Mutations in an antibody Fv against the tRNA-binding domain of a phenylalanine--tRNA ligase

The target is the tRNA-binding domain of the phenylalanine--tRNA ligase beta subunit from Burkholderia pseudomallei. The site combines hydrophobic strand residues with charged loops and a short stretch of helix.

Target sequence: APPTEKIVVGRVLEVVKHPDADKLNVCQVDAGTGATLQIVCGAPNVAPGIKVPVALVGAKLPPAEEGGAPFAIKLSKLRGVESQGMLCSARELKLSEDHSGLMILPEGTPVGQDIR

Starting Fv sequences: VH: EVQLVESGGGLVQPGGSLRLSCAASGFTFSGYNMNWVRQAPGKGLEWVGEIGDRMLNYTTHYAESVKGRFTISRDDSKNSLYLQMNSLKTEDTAVYYCAREDQTETDDGVTPTGFDPWGQGTTVTVSS VL: DIVMTQTPLSLSVTPGQPASISCKSSQSFLTKDKKYYLNWVLQKPGQSPQRLIYEVSKRDSGVPDRFSGSGSGTDFTLKISRVEAEDVGVYYCMQLLMPITFGQGTKLEIK

In silico complex, binder last:
């Protein structure tokens, strides 16, 4: 089974273009943590109101490299803008090969619910 | 150790195509943005483009001079970075370097520190 | 695009003497986290470029302390307190906001 600790349902609240990279967006996300998270995202389908898997800081994703270690999600500065996690596609979670964009979850899915 | 090795350079006529490869080792490839930089004979360094890491959903950005003609891709499972060059012009003649956008952990998170390492470069000559 | 302009474009220096290279940007690139992601890169003859300085003034591992960087706003400087023969090459400033841009390069030679 893929390592999916600290991957929870989040709701995208706001999407603003990244000031320094035209294909990136700065997103405000409610992931049920008690505070709004800022997450930088390059996915083409990010939009306010959607629910998506959110890999919180400290989460580990399946490795992308053959034979690699789990990929750790860290607090990062992406083109000078703080990012507090990752919004995930289905392929990122090893749930399918779909990587056309973010995995969009049903509207009724509770925010903060463990995605596993 | 951390290493980048380019390949695929050669002689090509104007209007032709060429694909460059960059083999990476010694680091978790999927966690780093990757860049192509070129240097025409006797000239300075010119950024060609970048492809974001896994966290940036592999988003690409290009210099205006190559936009629409060049495509950057990566295959993280193979630790490989690619540059597909189409509709080549004589002004594309250069040594092409791949470079990792390095980063460091601070109390405030992971921040970029520039390009390190650079590969040895591969030469592309566009001539009739 | 942020244009990075270096002066001088060429320097000829007697060993042991100081050298100074200016890099000016066409506009400020101060990030929200109040940093300038400004690098200095050296390309020695026949070699690939190598990082010297990052974040304006932070020396990369193994870079001698005779190299120092400074600046803010749109004006940045690389100084070499005492030039040595191994310092020969072309020095570039670069900034890391998109699109990434380099200065034209400053060629350092020994007299």
């Amino acid at each position: 089974a893929p390592p999916t600790e600290k991957i929870v349902v989040g709701r995208v609240l706001e999407v603003v273009k990244h000031p320094d990279a035209d294909k990136l967006n700065v997103c405000q996300v409610d992931a049920g943590t008690g505070a709004t998270l800022q997450i930088v995202c390059g996915a083409p389908n990010v939009a306010p109101g959607i629910k998506v898997p959110v890999a919180l800081v400290g989460a580990k994703l399946p490795p992308a490299e053959e034979g690699g270690a789990p990929f750790a999600i860290k607090l990062s500065k992406l083109r000078g803008v703080e990012s507090q996690g990752m919004l995930c596609s289905a392929r990122e979670l090893k749930l399918s090969e779909d990587h056309s964009g973010l995995m969009i979850l049903p509207e009724g899915t509770p925010v903060g619910q463990d995605i596993r | 150790e951390v290493q980048l090795v380019e390949s695929g350079g050669g002689l090509v006529q104007p209007g032709g195509s060429l694909r460059l490869s960059c083999a990476a080792s010694g680091f978790t490839f999927s966690g780093y943005n990757m860049n192509w930089v070129r240097q025409a004979p006797g000239k300075g360094l010119e950024w060609v483009g970048e492809i974001g890491d896994r966290m940036l959903n592999y988003t690409t950005h290009y210099a205006e001079s190559v936009k629409g003609r060049f495509t950057i891709s990566r295959d993280d499972s193979k630790n490989s970075l690619y540059l597909q060059m189409n509709s080549l012009k004589t002004e594309d003649t250069a040594v092409y370097y791949c470079a990792r956008e390095d980063q460091t952990e601070t109390d405030d998170g992971v921040t970029p520190t520039g390009f390190d390492p650079w590969g040895q470069g591969t030469t592309v000559t566009v001539s009739s | 695009d942020i244009v990075m302009t270096q002066t001088p474009l060429s320097l000829s220096v007697t060993p042991g003497q100081p050298a100074s290279i200016s890099c000016k940007s066409s506009q400020s690139f101060l990030t929200k986290d109040k940093k300038y992601y400004l690098n200095w890169v050296l390309q020695k003859p026949g070699q690939s470029p190598q990082r010297l300085i990052y974040e304006v003034s932070k020396r990369d591992s193994g870079v001698p302390d005779r190299f120092s960087g400074s600046g803010s706003g749109t004006d940045f400087t690389l100084k070499i307190s005492r030039v040595e023969a191994e310092d020969v090459g072309v020095y570039y400033c670069m900034q890391l906001l998109m699109p990434i841009t380099f200065g034209q390069g400053t060629k350092l030679e020994i007299k």

All structures and effects on binding are computed, and none has been measured. Numbering is sequential along each chain; antibody residues are marked heavy or light, and all others belong to the target. At the start, heavy CDR-H2 lies against target Leu24, Gly42, Ala43, Phe71 and Leu78, while CDR-H3 runs along Lys74 to Arg79. Heavy CDR-H1 meets Glu65, and the light chain reaches Asp20, Ala21, Lys77, Arg79 and Gly80. Each round mutates the reference, meaning the best design so far.

Round 1 tests heavy Met55Tyr + heavy Val110Asp + light Leu97Phe, and predicted binding is reduced. Heavy Tyr55 keeps the contact with target Phe71, adds Ile73 and hydrogen bonds to the backbone of Ala72 and Lys74. Heavy Asp110 retains its backbone pairing but loses the valine's packing against Lys74 and Ser76, and the salt bridge from heavy Glu105 to Lys74 disappears. Light Phe97 still meets Asp20. The CDR-H3 losses may outweigh the gains, though the mutations are not separated. The starting design remains the reference.

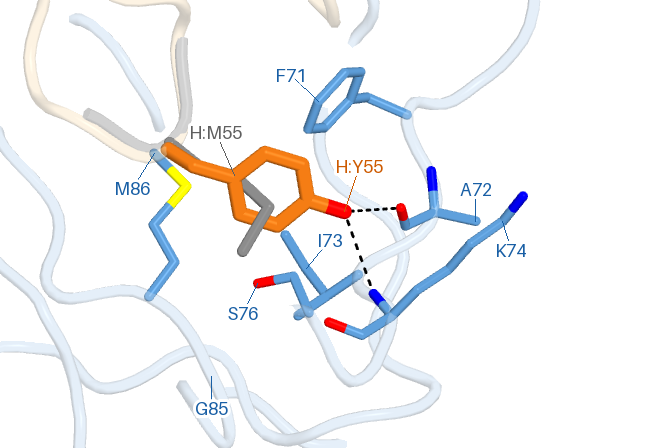
Heavy Met55Tyr is shown with the old side chain in gray, the new one in orange and target residues, including Phe71, Ala72, Ile73 and Lys74, in blue. These views use one predicted model apiece and draw its polar contacts as dashes; the text goes by what most predictions agree on, which may be fewer bonds.

In round 2, light Met98Ile is neither a gain nor a loss in predicted binding. The shorter, branched CDR-L3 side chain stays against target Arg79 but no longer reaches Ala21. Elsewhere, heavy Arg54 loses its salt bridge to Glu92 and light Lys32 picks up Pro19. The mutation is not kept.

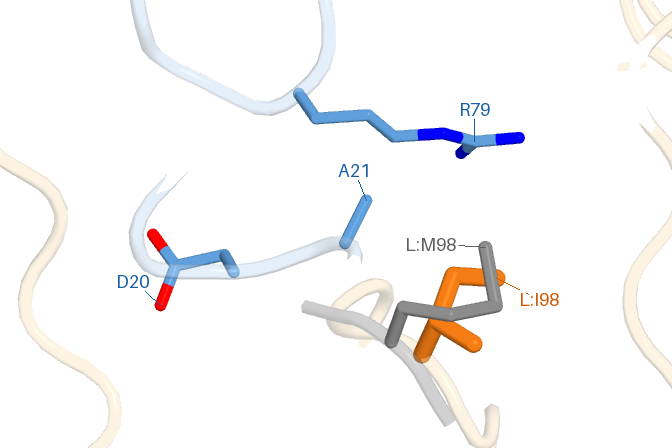
Light Met98Ile is shown with target Asp20, Ala21 and Arg79.

Round 3 introduces heavy Met55Ile + heavy Asn57Gln, and the modelled interface is better than that of the reference. Heavy Ile55 touches target Met86 as well as Phe71, extending the hydrophobic contact of CDR-H2. The longer heavy Gln57 keeps the hydrogen bonds to the backbone of Gly42 and Ala43 and reaches that of Leu87, although it no longer rests against Gly42. Either mutation could account for the gain, and both enter the reference.

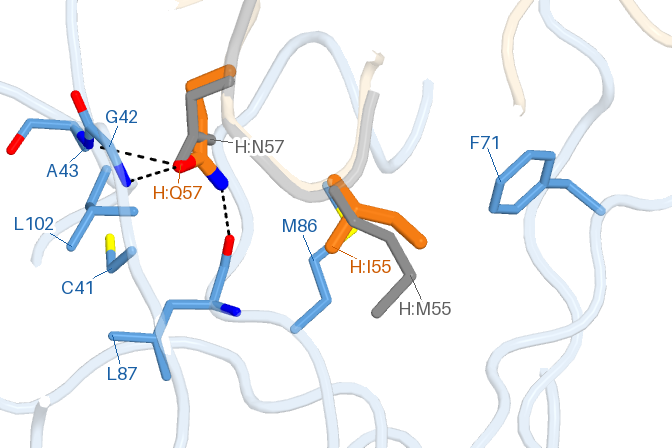
Heavy Met55Ile + heavy Asn57Gln are shown with target Gly42, Ala43, Phe71, Met86 and Leu87.

After heavy Arg54Ile + heavy Pro112Ser + light Tyr36Lys in round 4, predicted binding is slightly reduced. Heavy Ile54 lies against target Phe71 and Glu92, but cannot reproduce the arginine's salt bridge to Glu92 or its hydrogen bond to the Pro62 backbone. Heavy Ser112 gives up the proline's glancing contact with Lys77, and light position 36 has no stable contact in either form. The lost polar interactions are a plausible cause, and the reference stands.

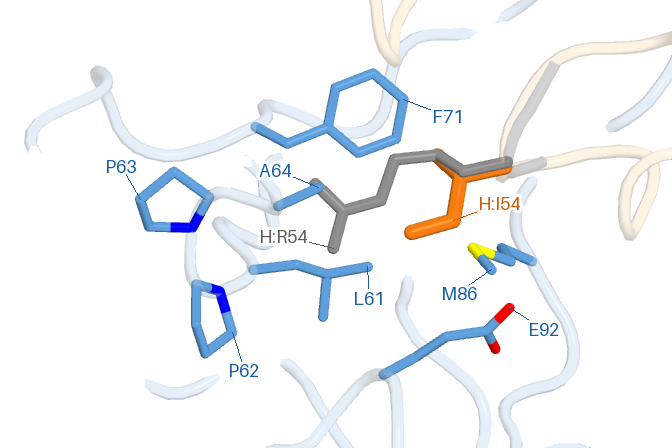
Heavy Arg54Ile is shown with target Pro62, Phe71 and Glu92.

Round 5 makes the reversion heavy Gln57Asn, which is predicted to neither help nor harm binding. In this model the asparagine rests against target Ala43 without the glutamine's hydrogen bonds to the backbone. Since the variant differs from the start only by heavy Met55Ile, the isoleucine probably supplies most of the gain in round 3. The reference keeps heavy Gln57.

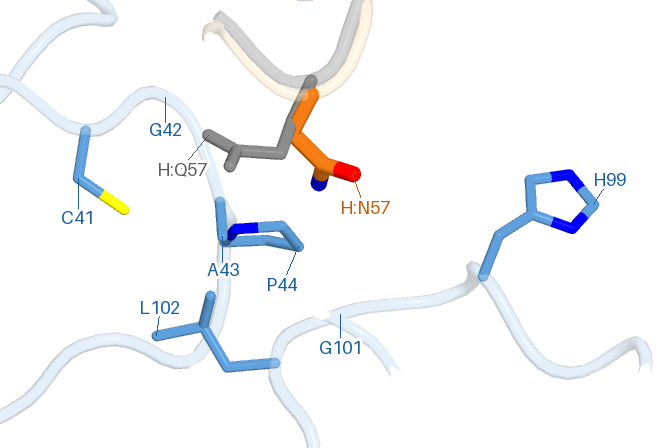
Heavy Gln57Asn is shown with target Cys41, Gly42, Ala43 and Leu102.

For heavy Ile55Met + heavy Gln57His + light Met98Thr in round 6, the computed interface is about equal to that of the reference. Heavy Met55 gives up target Met86, and light Thr98 only grazes Asp20 and Arg79 where methionine lay against Ala21 and Arg79. The heavy His57 ring fits against Cys41, Gly42, Ala43 and Leu102, with hydrogen bonds to the Gly42 and Leu87 backbone. A gain there may offset losses at the other positions. None of the mutations is carried forward.

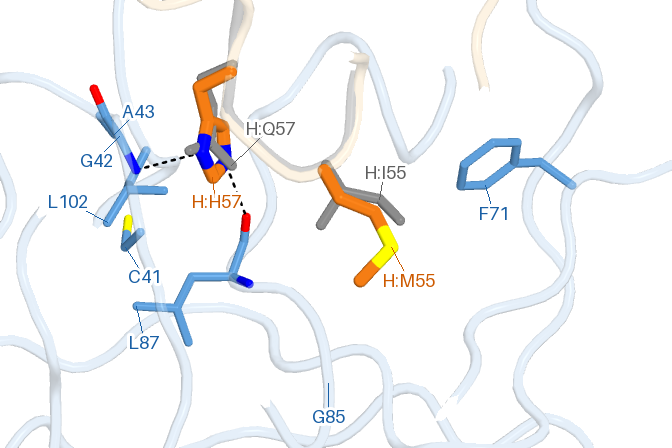
Heavy Ile55Met + heavy Gln57His are shown with target Gly42, Ala43, Phe71, Leu87 and Leu102.

Round 7 combines heavy Ser30Trp + light Asp33Tyr, and predicted binding is greatly reduced. In the reference, heavy Ser30 hydrogen bonds to target Glu65 and light Asp33 forms a salt bridge with Lys77. The variant cannot be placed reliably on the target, so its contacts are unknown. Large aromatic groups may be unable to replace these small polar partners of charged residues, but the effect cannot be assigned to either one. Both are discarded.

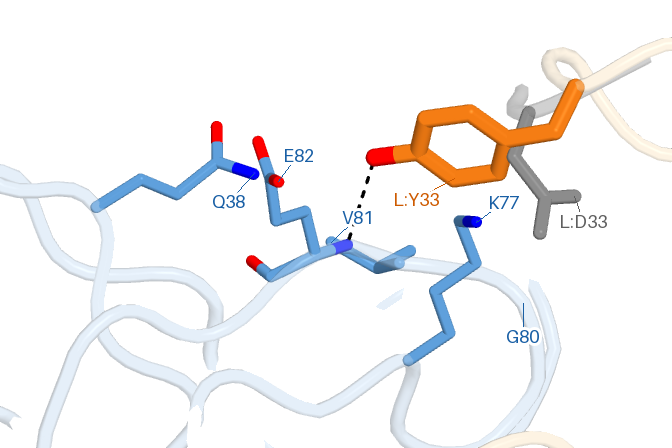
Light Asp33Tyr is shown with target Lys77, Gly80 and Glu82.

In round 8, heavy Arg54Phe + heavy Val110Lys + light Met98Arg is a large step backward in predicted binding. Again there is no trustworthy model of the complex. The mutations remove the positive charge paired with target Glu92 and add positive charge at positions that faced Lys74 and Arg79. Repulsion from this basic stretch is a reasonable but unconfirmed explanation. The reference is unchanged.

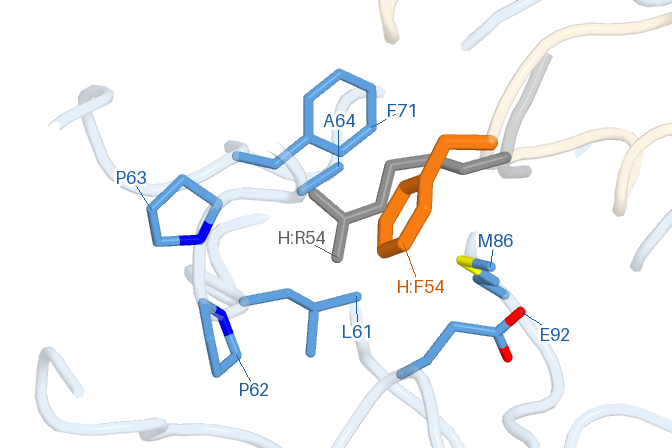
Heavy Arg54Phe is shown with target Pro62, Ala64, Phe71 and Glu92.

With light Thr31Ser in round 9, the modelled interface is likely as good as that of the reference. Serine lacks the threonine methyl group and trades packing against target Gly80 for a hydrogen bond to its backbone. Either small hydroxyl side chain appears to suit this CDR-L1 position, and threonine is retained.

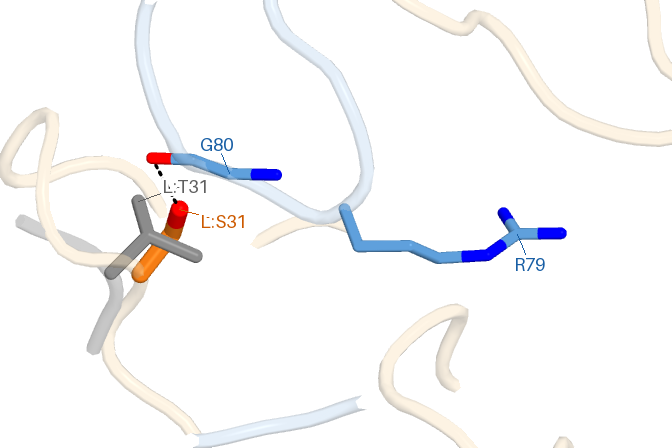
Light Thr31Ser is shown with target Arg79 and Gly80.

Round 10 tests heavy Ile55Ala, and predicted binding is essentially unchanged. Alanine keeps the contact with target Met86 but loses Phe71. Heavy Ser30 now meets Phe71 and heavy Arg54 meets Ala64, which may compensate for the smaller side chain. Isoleucine stays in the reference.

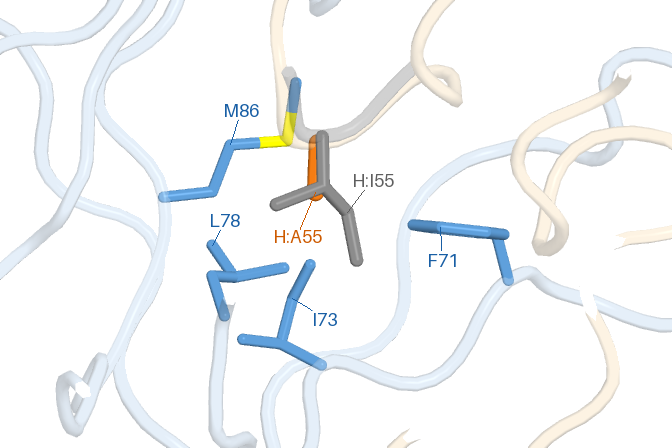
Heavy Ile55Ala is shown with target Phe71, Ile73, Leu78 and Met86.

In round 11, heavy Gln57Asn + light Asp60Ala + light Met98Ile is a slight improvement in predicted binding. Heavy Asn57 sits against target Gly42 and Ala43 without the glutamine's hydrogen bonds, and light Ile98 keeps Arg79 but loses Ala21. Light position 60 makes no lasting contact before or after, while light Asp33 gains a backbone hydrogen bond with Gly80. The mutations at heavy 57 and light 98 were each neutral alone, and the contacts do not clearly explain the combined result. All three enter the reference.

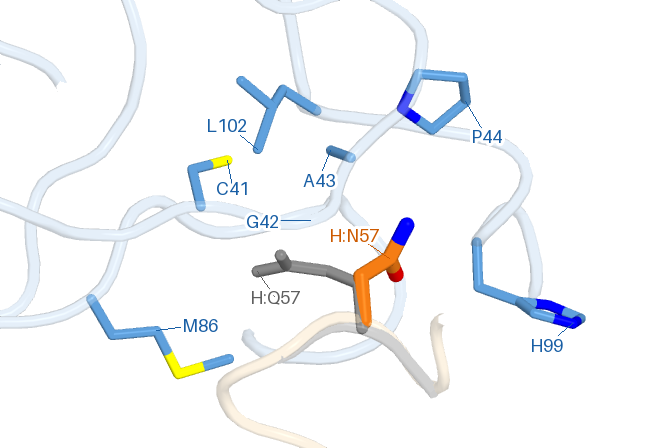
Heavy Gln57Asn is shown with target Gly42, Ala43, Met86 and Leu102.

Round 12 introduces heavy Asn57His, and the computed interface is better than that of the reference. Histidine preserves the packing against target Gly42 and Ala43 and adds a hydrogen bond to the Leu87 backbone. Glutamine also reached Leu87 without outperforming asparagine, so the benefit may lie in combining that bond with a flat, rigid ring. This fits the compensation suggested for round 6. Heavy His57 is carried forward.

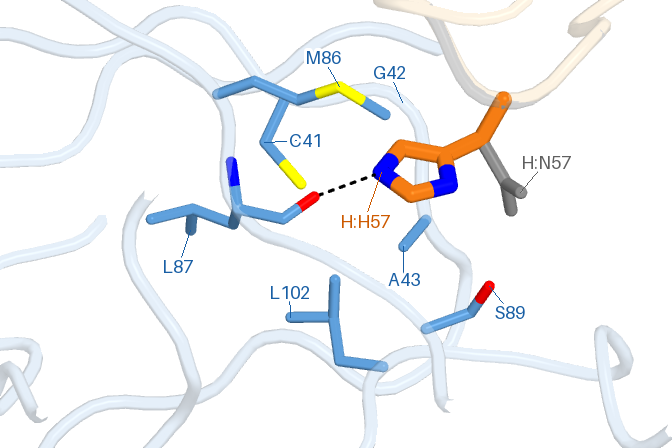
Heavy Asn57His is shown with target Gly42, Ala43, Leu87 and Leu102.

Round 13 applies heavy Ile55Ala to this newer reference, and predicted binding is reduced. Alanine only brushes target Val40, Phe71 and Met86, whereas isoleucine sits firmly against the last two. The salt bridge from heavy Arg54 to Glu92 and the backbone hydrogen bond from heavy Thr60 to Lys23 are also lost. The same mutation was neutral in round 10, so the need for bulk seems to depend on the surrounding sequence, possibly on heavy His57. Isoleucine is kept.

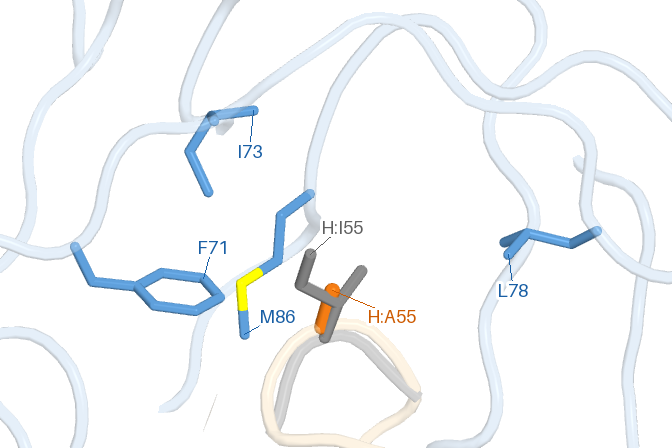
Heavy Ile55Ala is shown beside target Phe71, Ile73, Leu78 and Met86.

In round 14, heavy Gly52Leu is an improvement over the reference in predicted binding. Glycine has no side chain and makes no stable contact, whereas leucine reaches target Leu24. Nearby, heavy Leu56 adds Val40 to its contacts with Leu24 and Leu78. The new side chain probably fills unused space and buries more of this hydrophobic patch. The variant becomes the reference.

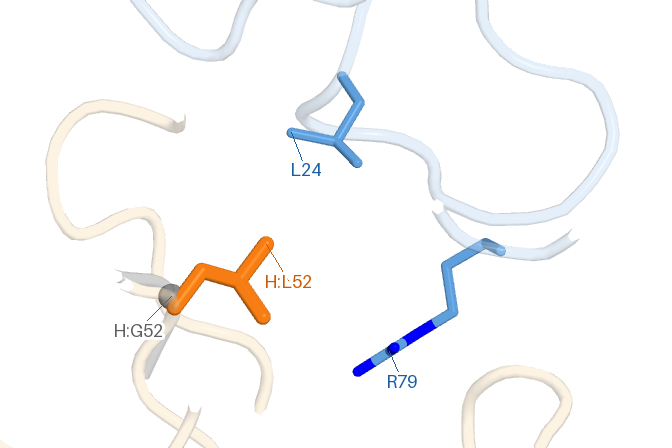
Heavy Gly52Leu is shown with target Leu24 and Arg79.

For light Lys32Leu in round 15, the modelled interface is worse than that of the reference. Lysine only skims target Pro19 and Gly80, while leucine makes a fuller contact with Pro19, so the contacts do not explain the decline. A hydrophobic side chain may be poorly suited to what is probably an exposed position. Lysine is retained.

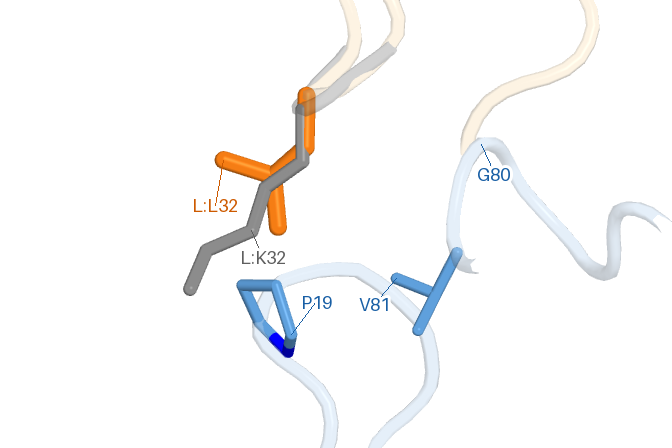
Light Lys32Leu is shown with target Pro19, Gly80 and Val81.

After heavy Leu56Trp + heavy Asp108Ile in round 16, predicted binding is about the same. Tryptophan keeps target Val40 and Leu78 and extends to Ser76, Lys77 and Ser83, but both it and heavy Leu52 lose Leu24. Heavy position 108 stays at the fringe near Leu75 and Lys77, and heavy Arg54 loses its salt bridge. The larger ring appears to redistribute the packing without net benefit, and neither mutation is adopted.

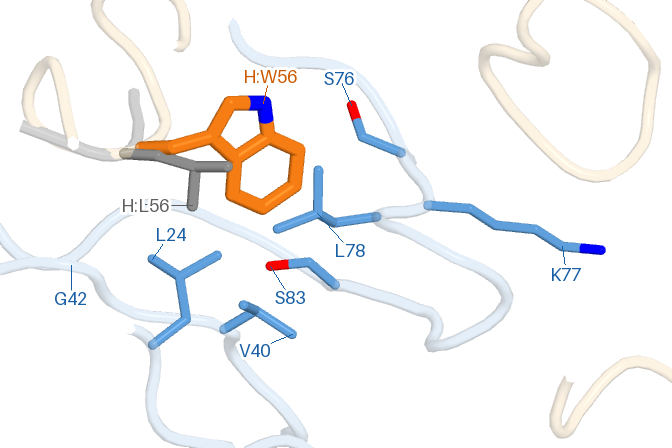
Heavy Leu56Trp is shown with target Leu24, Val40, Ser76, Lys77, Leu78 and Ser83.

In round 17, heavy Arg54Val is a step backward in predicted binding. Valine touches target Phe71 and Glu92 but forms neither the Glu92 salt bridge nor the hydrogen bond to the Pro62 backbone. Rounds 2, 6 and 16 lose the salt bridge without a net penalty, so the value of arginine probably lies in its reach and polar contacts together. The reference keeps heavy Arg54.

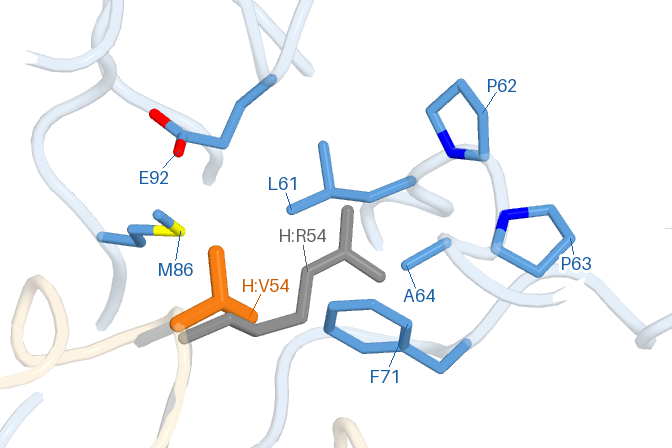
Heavy Arg54Val is shown with target Pro62, Phe71 and Glu92.

The best design overall is the one from round 14, which is predicted to bind far better than the start and has a confidently modelled interface. It carries heavy Gly52Leu + heavy Met55Ile + heavy Asn57His + light Asp60Ala + light Met98Ile.

Final Fv sequences: VH: EVQLVESGGGLVQPGGSLRLSCAASGFTFSGYNMNWVRQAPGKGLEWVGEILDRILHYTTHYAESVKGRFTISRDDSKNSLYLQMNSLKTEDTAVYYCAREDQTETDDGVTPTGFDPWGQGTTVTVSS VL: DIVMTQTPLSLSVTPGQPASISCKSSQSFLTKDKKYYLNWVLQKPGQSPQRLIYEVSKRASGVPDRFSGSGSGTDFTLKISRVEAEDVGVYYCMQLLIPITFGQGTKLEIK

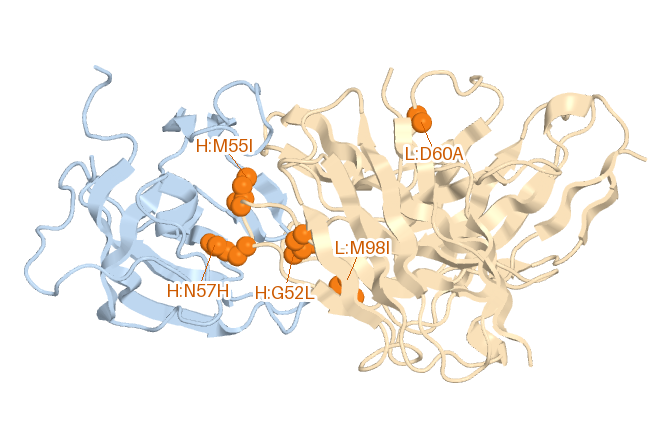
The final complex is shown with the target in pale blue, the antibody in pale orange and the side chains that differ from the start as orange spheres.

The predictions favor a binder whose heavy CDR-H2 fills the hydrophobic part of the site with aliphatic side chains: heavy Leu52 against target Leu24, heavy Ile55 against Phe71 and Met86, and heavy Leu56 against Leu24, Val40 and Leu78. At heavy 57 they prefer histidine, which lies against Gly42, Ala43 and Leu102 while hydrogen bonding to the target backbone. At heavy 54 they prefer arginine, which spans Pro62, Phe71 and Glu92.

Around this core, the favored design matches the target's basic residues with acids. Heavy Glu50 and heavy Glu101 pair with Arg79, heavy Glu105 with Lys74, and light Asp33 with Lys77. Heavy Ser30 hydrogen bonds to Glu65, and heavy Val110 pairs with the backbone of Leu75 and Lys77, although none of these positions is tested alone. Light 31 and light 98 tolerate conservative changes.

The predictions disfavor hydrophobic replacements for heavy Arg54, leucine at light 32, and alanine at heavy 55 in the design carrying heavy His57. On the weaker evidence of combined mutations, they also argue against bulky aromatics at heavy 30 and light 33, a charged residue at heavy 110, and positive charge facing target Arg79.